# An antibody Fv against a putative polyhydroxyalkanoic acid system protein

The target was a putative polyhydroxyalkanoic acid system protein from Sphaerotilaceae, possibly a single domain of it.

Target sequence: MADIQVHRTHAFGLTRARAIALSWAEELEERYGMECTIHEGDDSDTVTFVRDGVNGSLEVTGSSFELQAKLGFLLSAFRKQIETEVGRVLDALLAKASGAAAKVQVTKVKSGGKVAGKTDSPAVEKPRRRR

The binder was an antibody Fv, with heavy chain (HC) and light chain (LC) residues numbered sequentially along each chain. Residues without a chain label belong to the target.

Starting Fv: VH: EVQLQQSGAELVKAGASVKLSCPASGLNIENHFMHWVKQRPEQGLEWIGRINAETGRTKFDPKFQGKATITADTSSNTAYLQLSSLTSEDTAVYYCARMNGFAFDYWGQGTTLTVSS VL: DIQMTQSSSSFSVSLGDRVTITCKATEDVLGAVAWYQQKPGSAPRLLISGASKLQTGVPSRFSGSGSGKDYTLSITSLQTEDVATYYCQQGLYLPLTFGGGTKLEIK

The site combined helical residues (E29 to Y32, L74, L75, Q81, I82 and E85), strand residues (including E35, C36 and R51) and loop residues (including G33, D52 and F78). Nothing was tested at the bench: every structure and every effect on binding came from a model's predictions. Each variant was built on, and compared with, the best design so far, called the template.

## CDR-H1 and CDR-L2

The first replacement, HC N31D, altered a CDR-H1 asparagine that had no stable contact with the target. The variant scored far above the starting design and became the template. The aspartate made no stable contact either, although HC R50 now packed against G33. These contacts did not explain so large a gain.

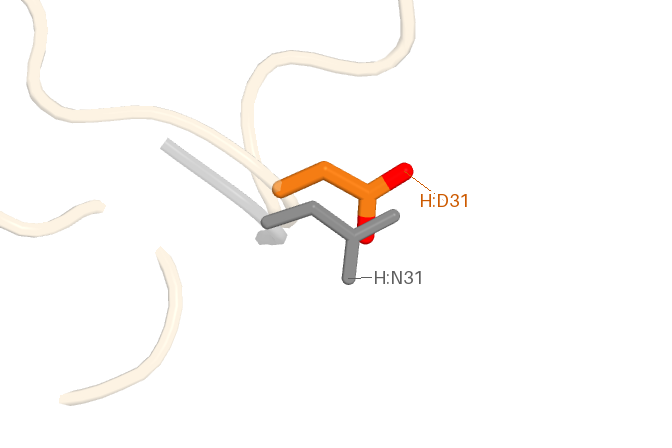
HC N31D, with the old side chain gray and the new one orange; target residues, blue in the close-ups, were too distant to be drawn here. Throughout, dashed lines are the polar contacts of just the one model drawn; the description keeps to bonds found in a majority of the models.

In CDR-L2, LC K53N replaced a lysine that lay against L74. It scored level with the template and was not kept. The shorter asparagine lost touch with the target, suggesting that the lysine's contact with L74 contributed little.

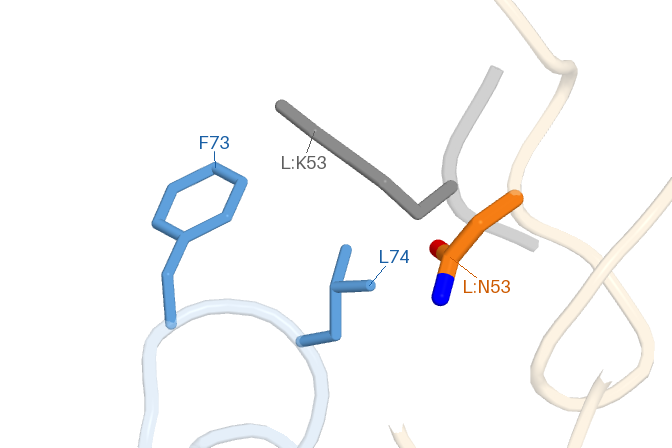
LC K53N beside target residues F73 and L74.

## The heavy chain facing R51 and D52

HC F102D exchanged a CDR-H3 phenylalanine that rested on R51 and L75. The result scored below the template. Aspartate only grazed L75 and formed no salt bridge with R51, and HC R50 no longer sat close to that like-charged residue. An acid near an arginine can look attractive, but the broad, nonpolar ring was probably worth more here.

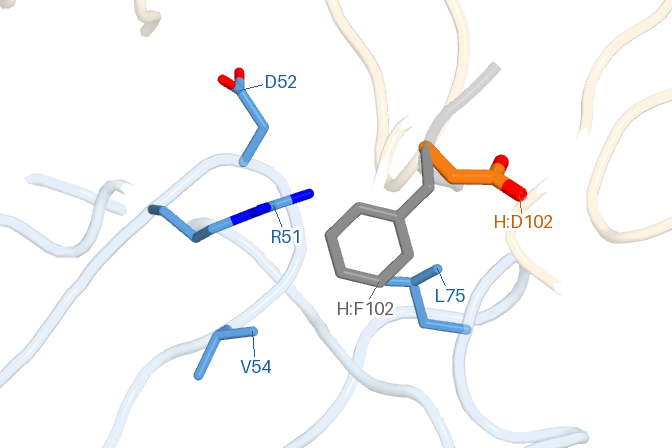
HC F102D with target residues R51, D52, V54 and L75.

HC H35R changed a CDR-H1 histidine that had hydrogen-bonded to D52 in the starting design but only brushed it in the template. This variant fell far below the template, and the model could not place it on the target with confidence. Arginine might in principle have paired with D52, but it may have been too long for the space, or repelled by R51.

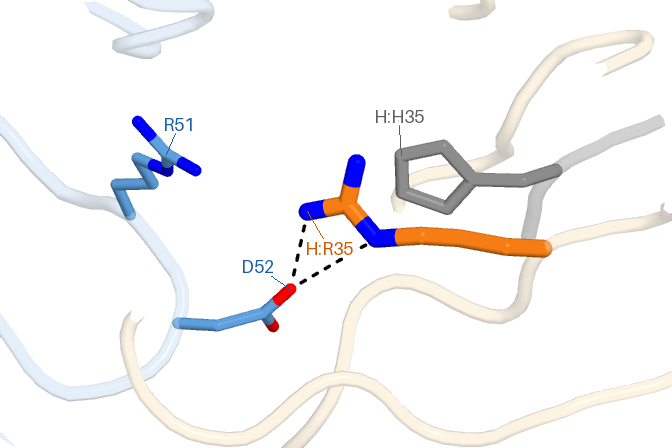
HC H35R near target residues R51 and D52.

With HC F102I, the ring against R51 and L75 gave way to a branched aliphatic side chain. It scored below the template. Isoleucine made only glancing contact with both residues, and HC R50 again lost its proximity to R51. Hydrophobicity alone was apparently insufficient: the position seemed to need the reach and flat face of phenylalanine, which can lie against both arginine and leucine.

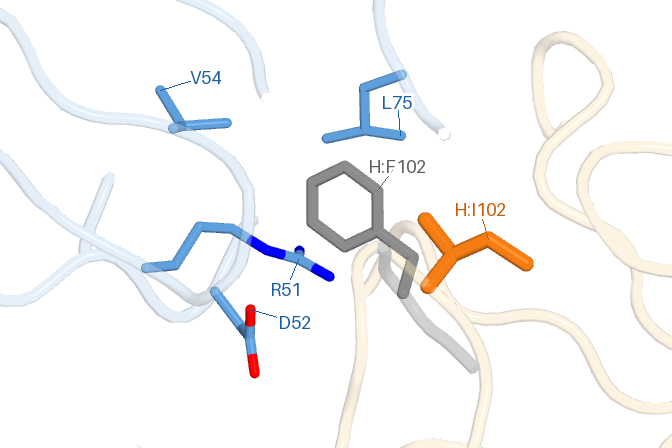
HC F102I with target residues R51, D52, V54 and L75.

Another phenylalanine, in CDR-H1, packed against R51 and D52 until HC F33R replaced it. The variant scored far below the template, with no reliable binding geometry. Losing the ring while bringing a positive charge toward R51 was a plausible cause.

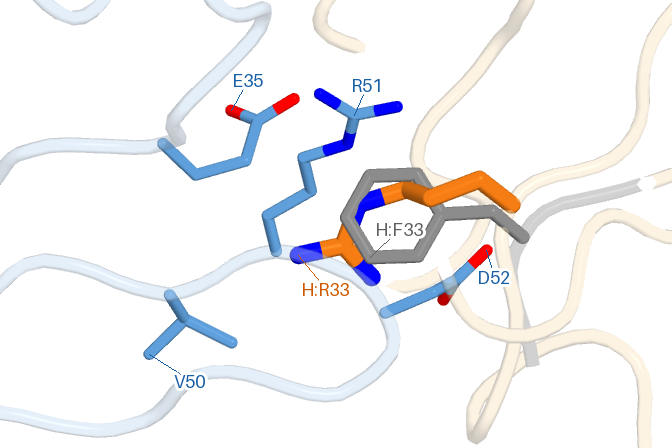
HC F33R among target residues E35, V50, R51 and D52.

## The light chain facing the helices

LC Y93N removed a CDR-L3 tyrosine that lay on the helical residues R31 and Y32. This design scored far below the template, and its placement on the target was uncertain. A small amide probably could not cover the surface that the aromatic ring had covered.

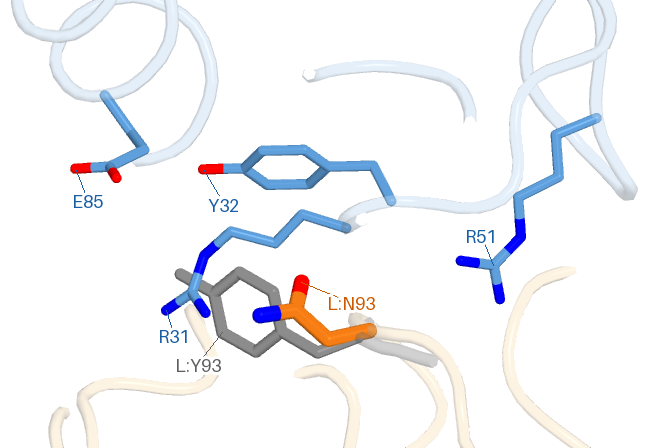
LC Y93N, overlaid on the template's pose, with target residues R31, Y32, R51 and E85.

LC Y93F took only the hydroxyl from the same tyrosine on R31 and Y32. It scored above the template and was carried forward. Phenylalanine kept both contacts, so the ring appeared to be the useful part. The contacts did not explain the gain itself, though a hydroxyl without a partner can be costly to bury.

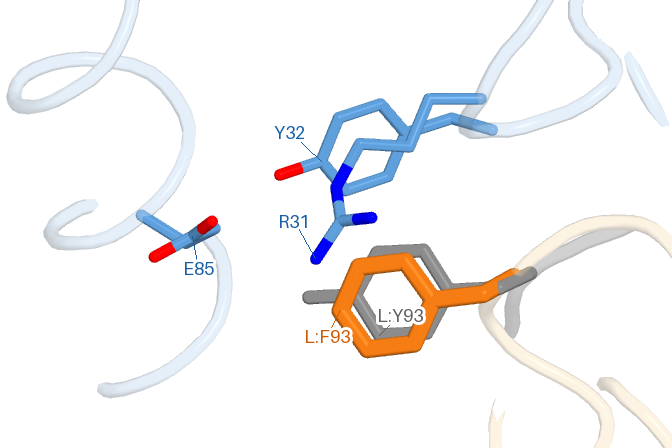
LC Y93F beside target residues R31, Y32 and E85.

Next door, LC L92F replaced a leucine that packed on Y32 and hydrogen-bonded to R51 through its backbone. The variant scored above the template and took its place, joining this replacement to HC N31D and LC Y93F. Phenylalanine preserved both interactions and also reached I82 and E85. The larger side chain likely filled the space between these helical residues more completely.

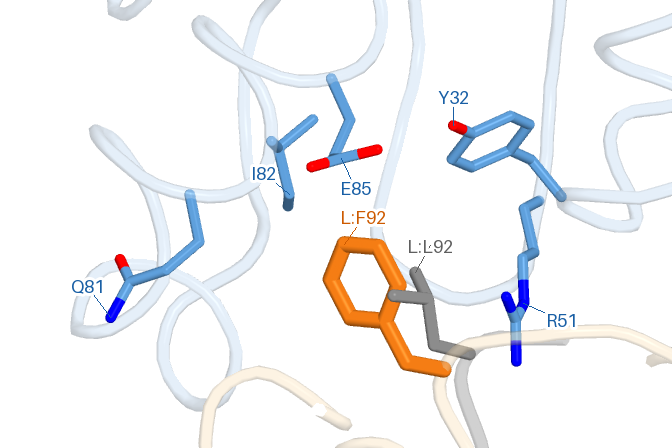
LC L92F with target residues Y32, R51, Q81, I82 and E85.

LC F92S then put serine in place of that ring, which touched Y32, I82 and E85 while its backbone bonded to R51. The design scored far below the template and yielded no trustworthy complex. Serine has the same backbone groups, so the loss of side-chain packing was the likelier cause. Across serine, leucine and phenylalanine, the predictions improved with nonpolar bulk.

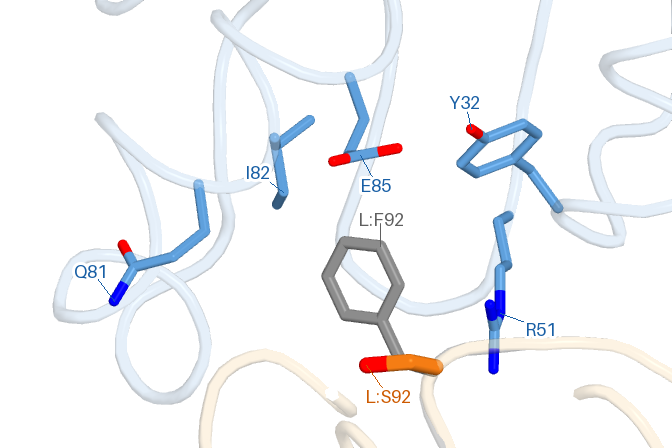
LC F92S, overlaid on the template's pose, with target residues Y32, R51, Q81, I82 and E85.

In CDR-L1, LC L30K changed a leucine resting against Q81 and E85. It scored far below the template. The Fv adopted a different pose, in which lysine had no lasting contact with the target, and thus no salt bridge to E85. Leucine may have helped hold the original orientation by packing on the aliphatic parts of these polar side chains.

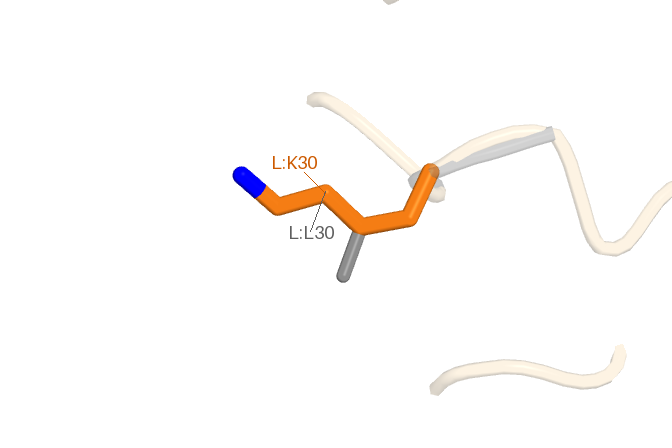
LC L30K, with the template overlaid on the variant's pose and no target residue near enough to be drawn.

## The heavy chain along the strands and first helix

HC M99R replaced a CDR-H3 methionine that lightly touched R51 and D52 in the template. The variant scored far below the template. The new arginine sat close to R51, and the surrounding contacts shifted. R51 lost its hydrogen bond to the backbone of LC G91 and gained one to that of HC G101, while HC R50 drew away from G33 and R51. New packing of LC F93 on E85 and LC L94 on R31 did not compensate. Repulsion between the arginines probably disturbed the way R51 was held.

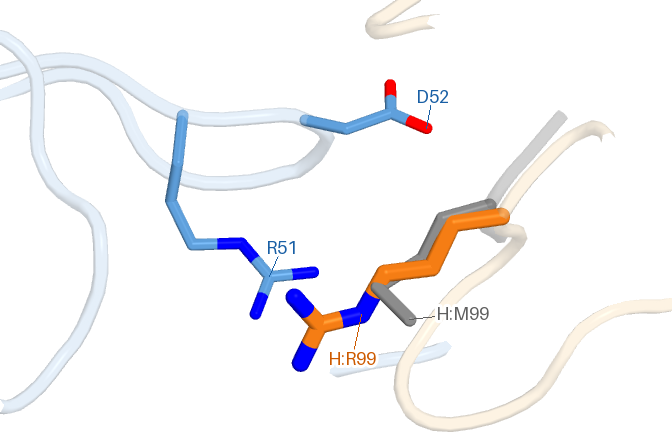
HC M99R near target residues R51 and D52.

HC F33T put a small polar residue where the ring, in this template, packed on R51 alone. It scored below the template. Threonine hydrogen-bonded to D52 through both side chain and backbone, HC R50 gained a salt bridge to E35, and LC L94 packed on R31. However, the packing on R51 disappeared, HC R50 moved away from G33 and R51, and HC T55 stopped packing on E35. The added polar interactions, which must compete with water, seemed not to repay the lost packing.

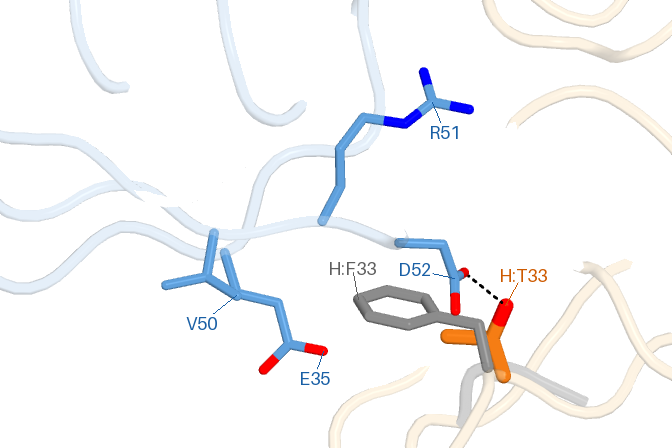
HC F33T among target residues E35, V50, R51 and D52.

HC K59E reversed the charge of a CDR-H2 lysine that packed on E29 and formed a salt bridge with E30. It scored about even with the template, which stayed unchanged. The glutamate lay near the like-charged E29, the salt bridge was gone, and the backbone of HC F33 gained a hydrogen bond to D52. Either that bond offset the loss or the original charge pair was worth little, as is common for solvent-exposed pairs.

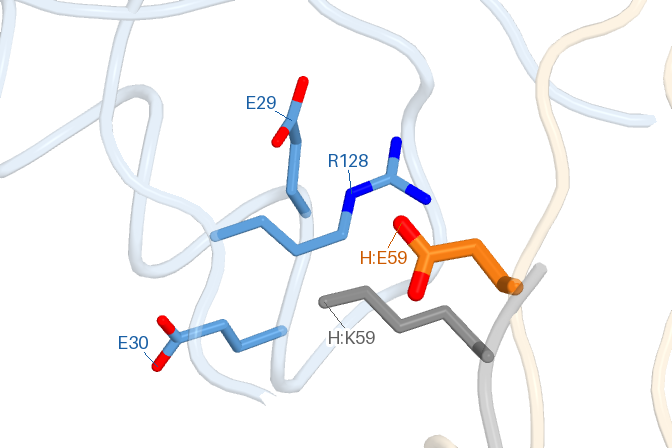
HC K59E with target residues E29, E30 and R128.

## Both chains around R51

LC G91Y added a large side chain to a CDR-L3 glycine whose backbone hydrogen-bonded to R51. This design scored far below the template, and no convincing pose emerged. There may have been no room for tyrosine beside R51, or the loop may have needed a backbone conformation that favors glycine.

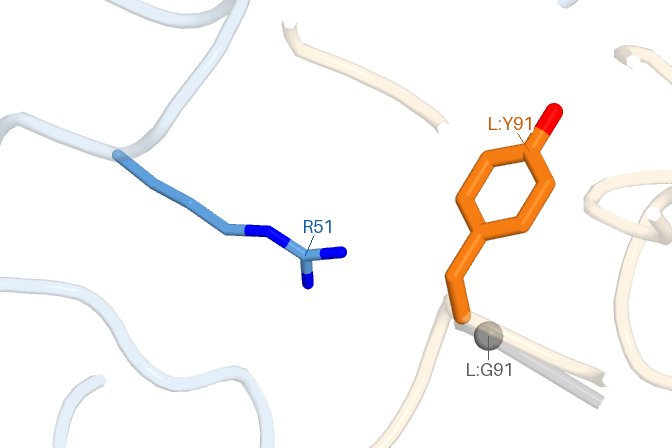
LC G91Y beside target residue R51.

HC F102R replaced the CDR-H3 ring, which by now contacted F78 as well as R51 and L75. The variant scored far below the template and could not be positioned confidently. Like aspartate and isoleucine, arginine lacked the aromatic ring. Its charge probably added a further penalty, since it would have faced R51 and a nonpolar patch.

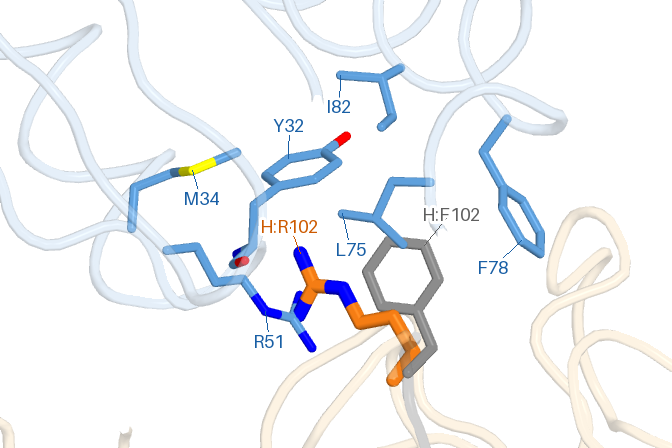
HC F102R, overlaid on the template's pose, with target residues including R51, L75, F78 and I82.

HC F33Y added a hydroxyl to the CDR-H1 ring that lay on R51. It scored below the template. Tyrosine kept the R51 contact and both packed on and hydrogen-bonded to E35, while HC T55 lost its packing there. The hydroxyl may have intruded on a glutamate already engaged by CDR-H2, though the contacts did not settle the cause.

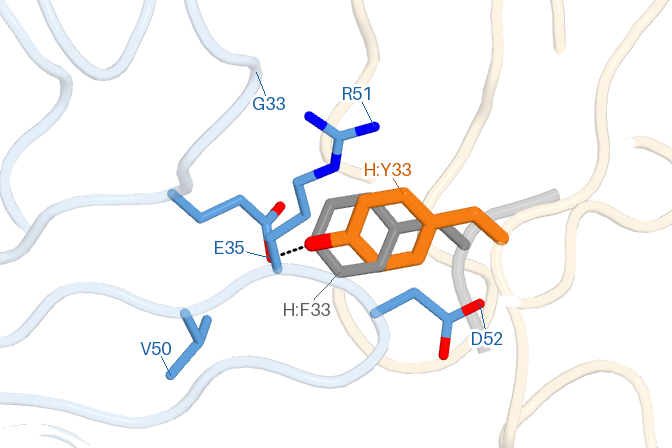
HC F33Y with target residues G33, E35, V50, R51 and D52.

## The interface as a whole

The best design was HC N31D + LC L92F + LC Y93F. It scored far above the starting Fv, and its interface was predicted with confidence.

Final Fv: VH: EVQLQQSGAELVKAGASVKLSCPASGLNIEDHFMHWVKQRPEQGLEWIGRINAETGRTKFDPKFQGKATITADTSSNTAYLQLSSLTSEDTAVYYCARMNGFAFDYWGQGTTLTVSS VL: DIQMTQSSSSFSVSLGDRVTITCKATEDVLGAVAWYQQKPGSAPRLLISGASKLQTGVPSRFSGSGSGKDYTLSITSLQTEDVATYYCQQGFFLPLTFGGGTKLEIK

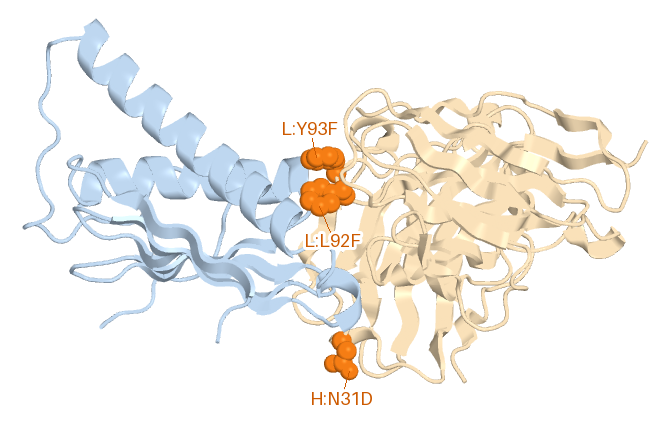
The final complex, with the target pale blue, the binder pale orange and the side chains that differ from the start as orange spheres.

The predictions favored a binder that enclosed R51 with uncharged rings and backbone hydrogen bonds. Phenylalanine was preferred at HC F33 and at HC F102, which also covered L75 and F78, while LC G91 and LC F92 supplied the backbone bonds. On the helices, the preferred residues were LC F92 against Y32, I82 and E85, LC F93 against R31 and Y32, and LC L30 against Q81 and E85.

Aspartate was strongly favored over asparagine at HC 31, for no evident reason in the contacts, whereas LC K53 and HC K59 each tolerated the replacement tried. The polar contacts of HC N52, HC T55 and HC R57 with E35 were present in the final model, but their worth was never tested directly.

The predictions argued against new arginines near R51 (HC 33, 35, 99 and 102), bulk at LC 91, lysine at LC 30, hydroxyls on the rings at HC 33 and LC 93, and small polar residues in place of aromatic ones. Although the site was rich in charges, the model favored close nonpolar packing over the added charges and hydrogen bonds tried at its center.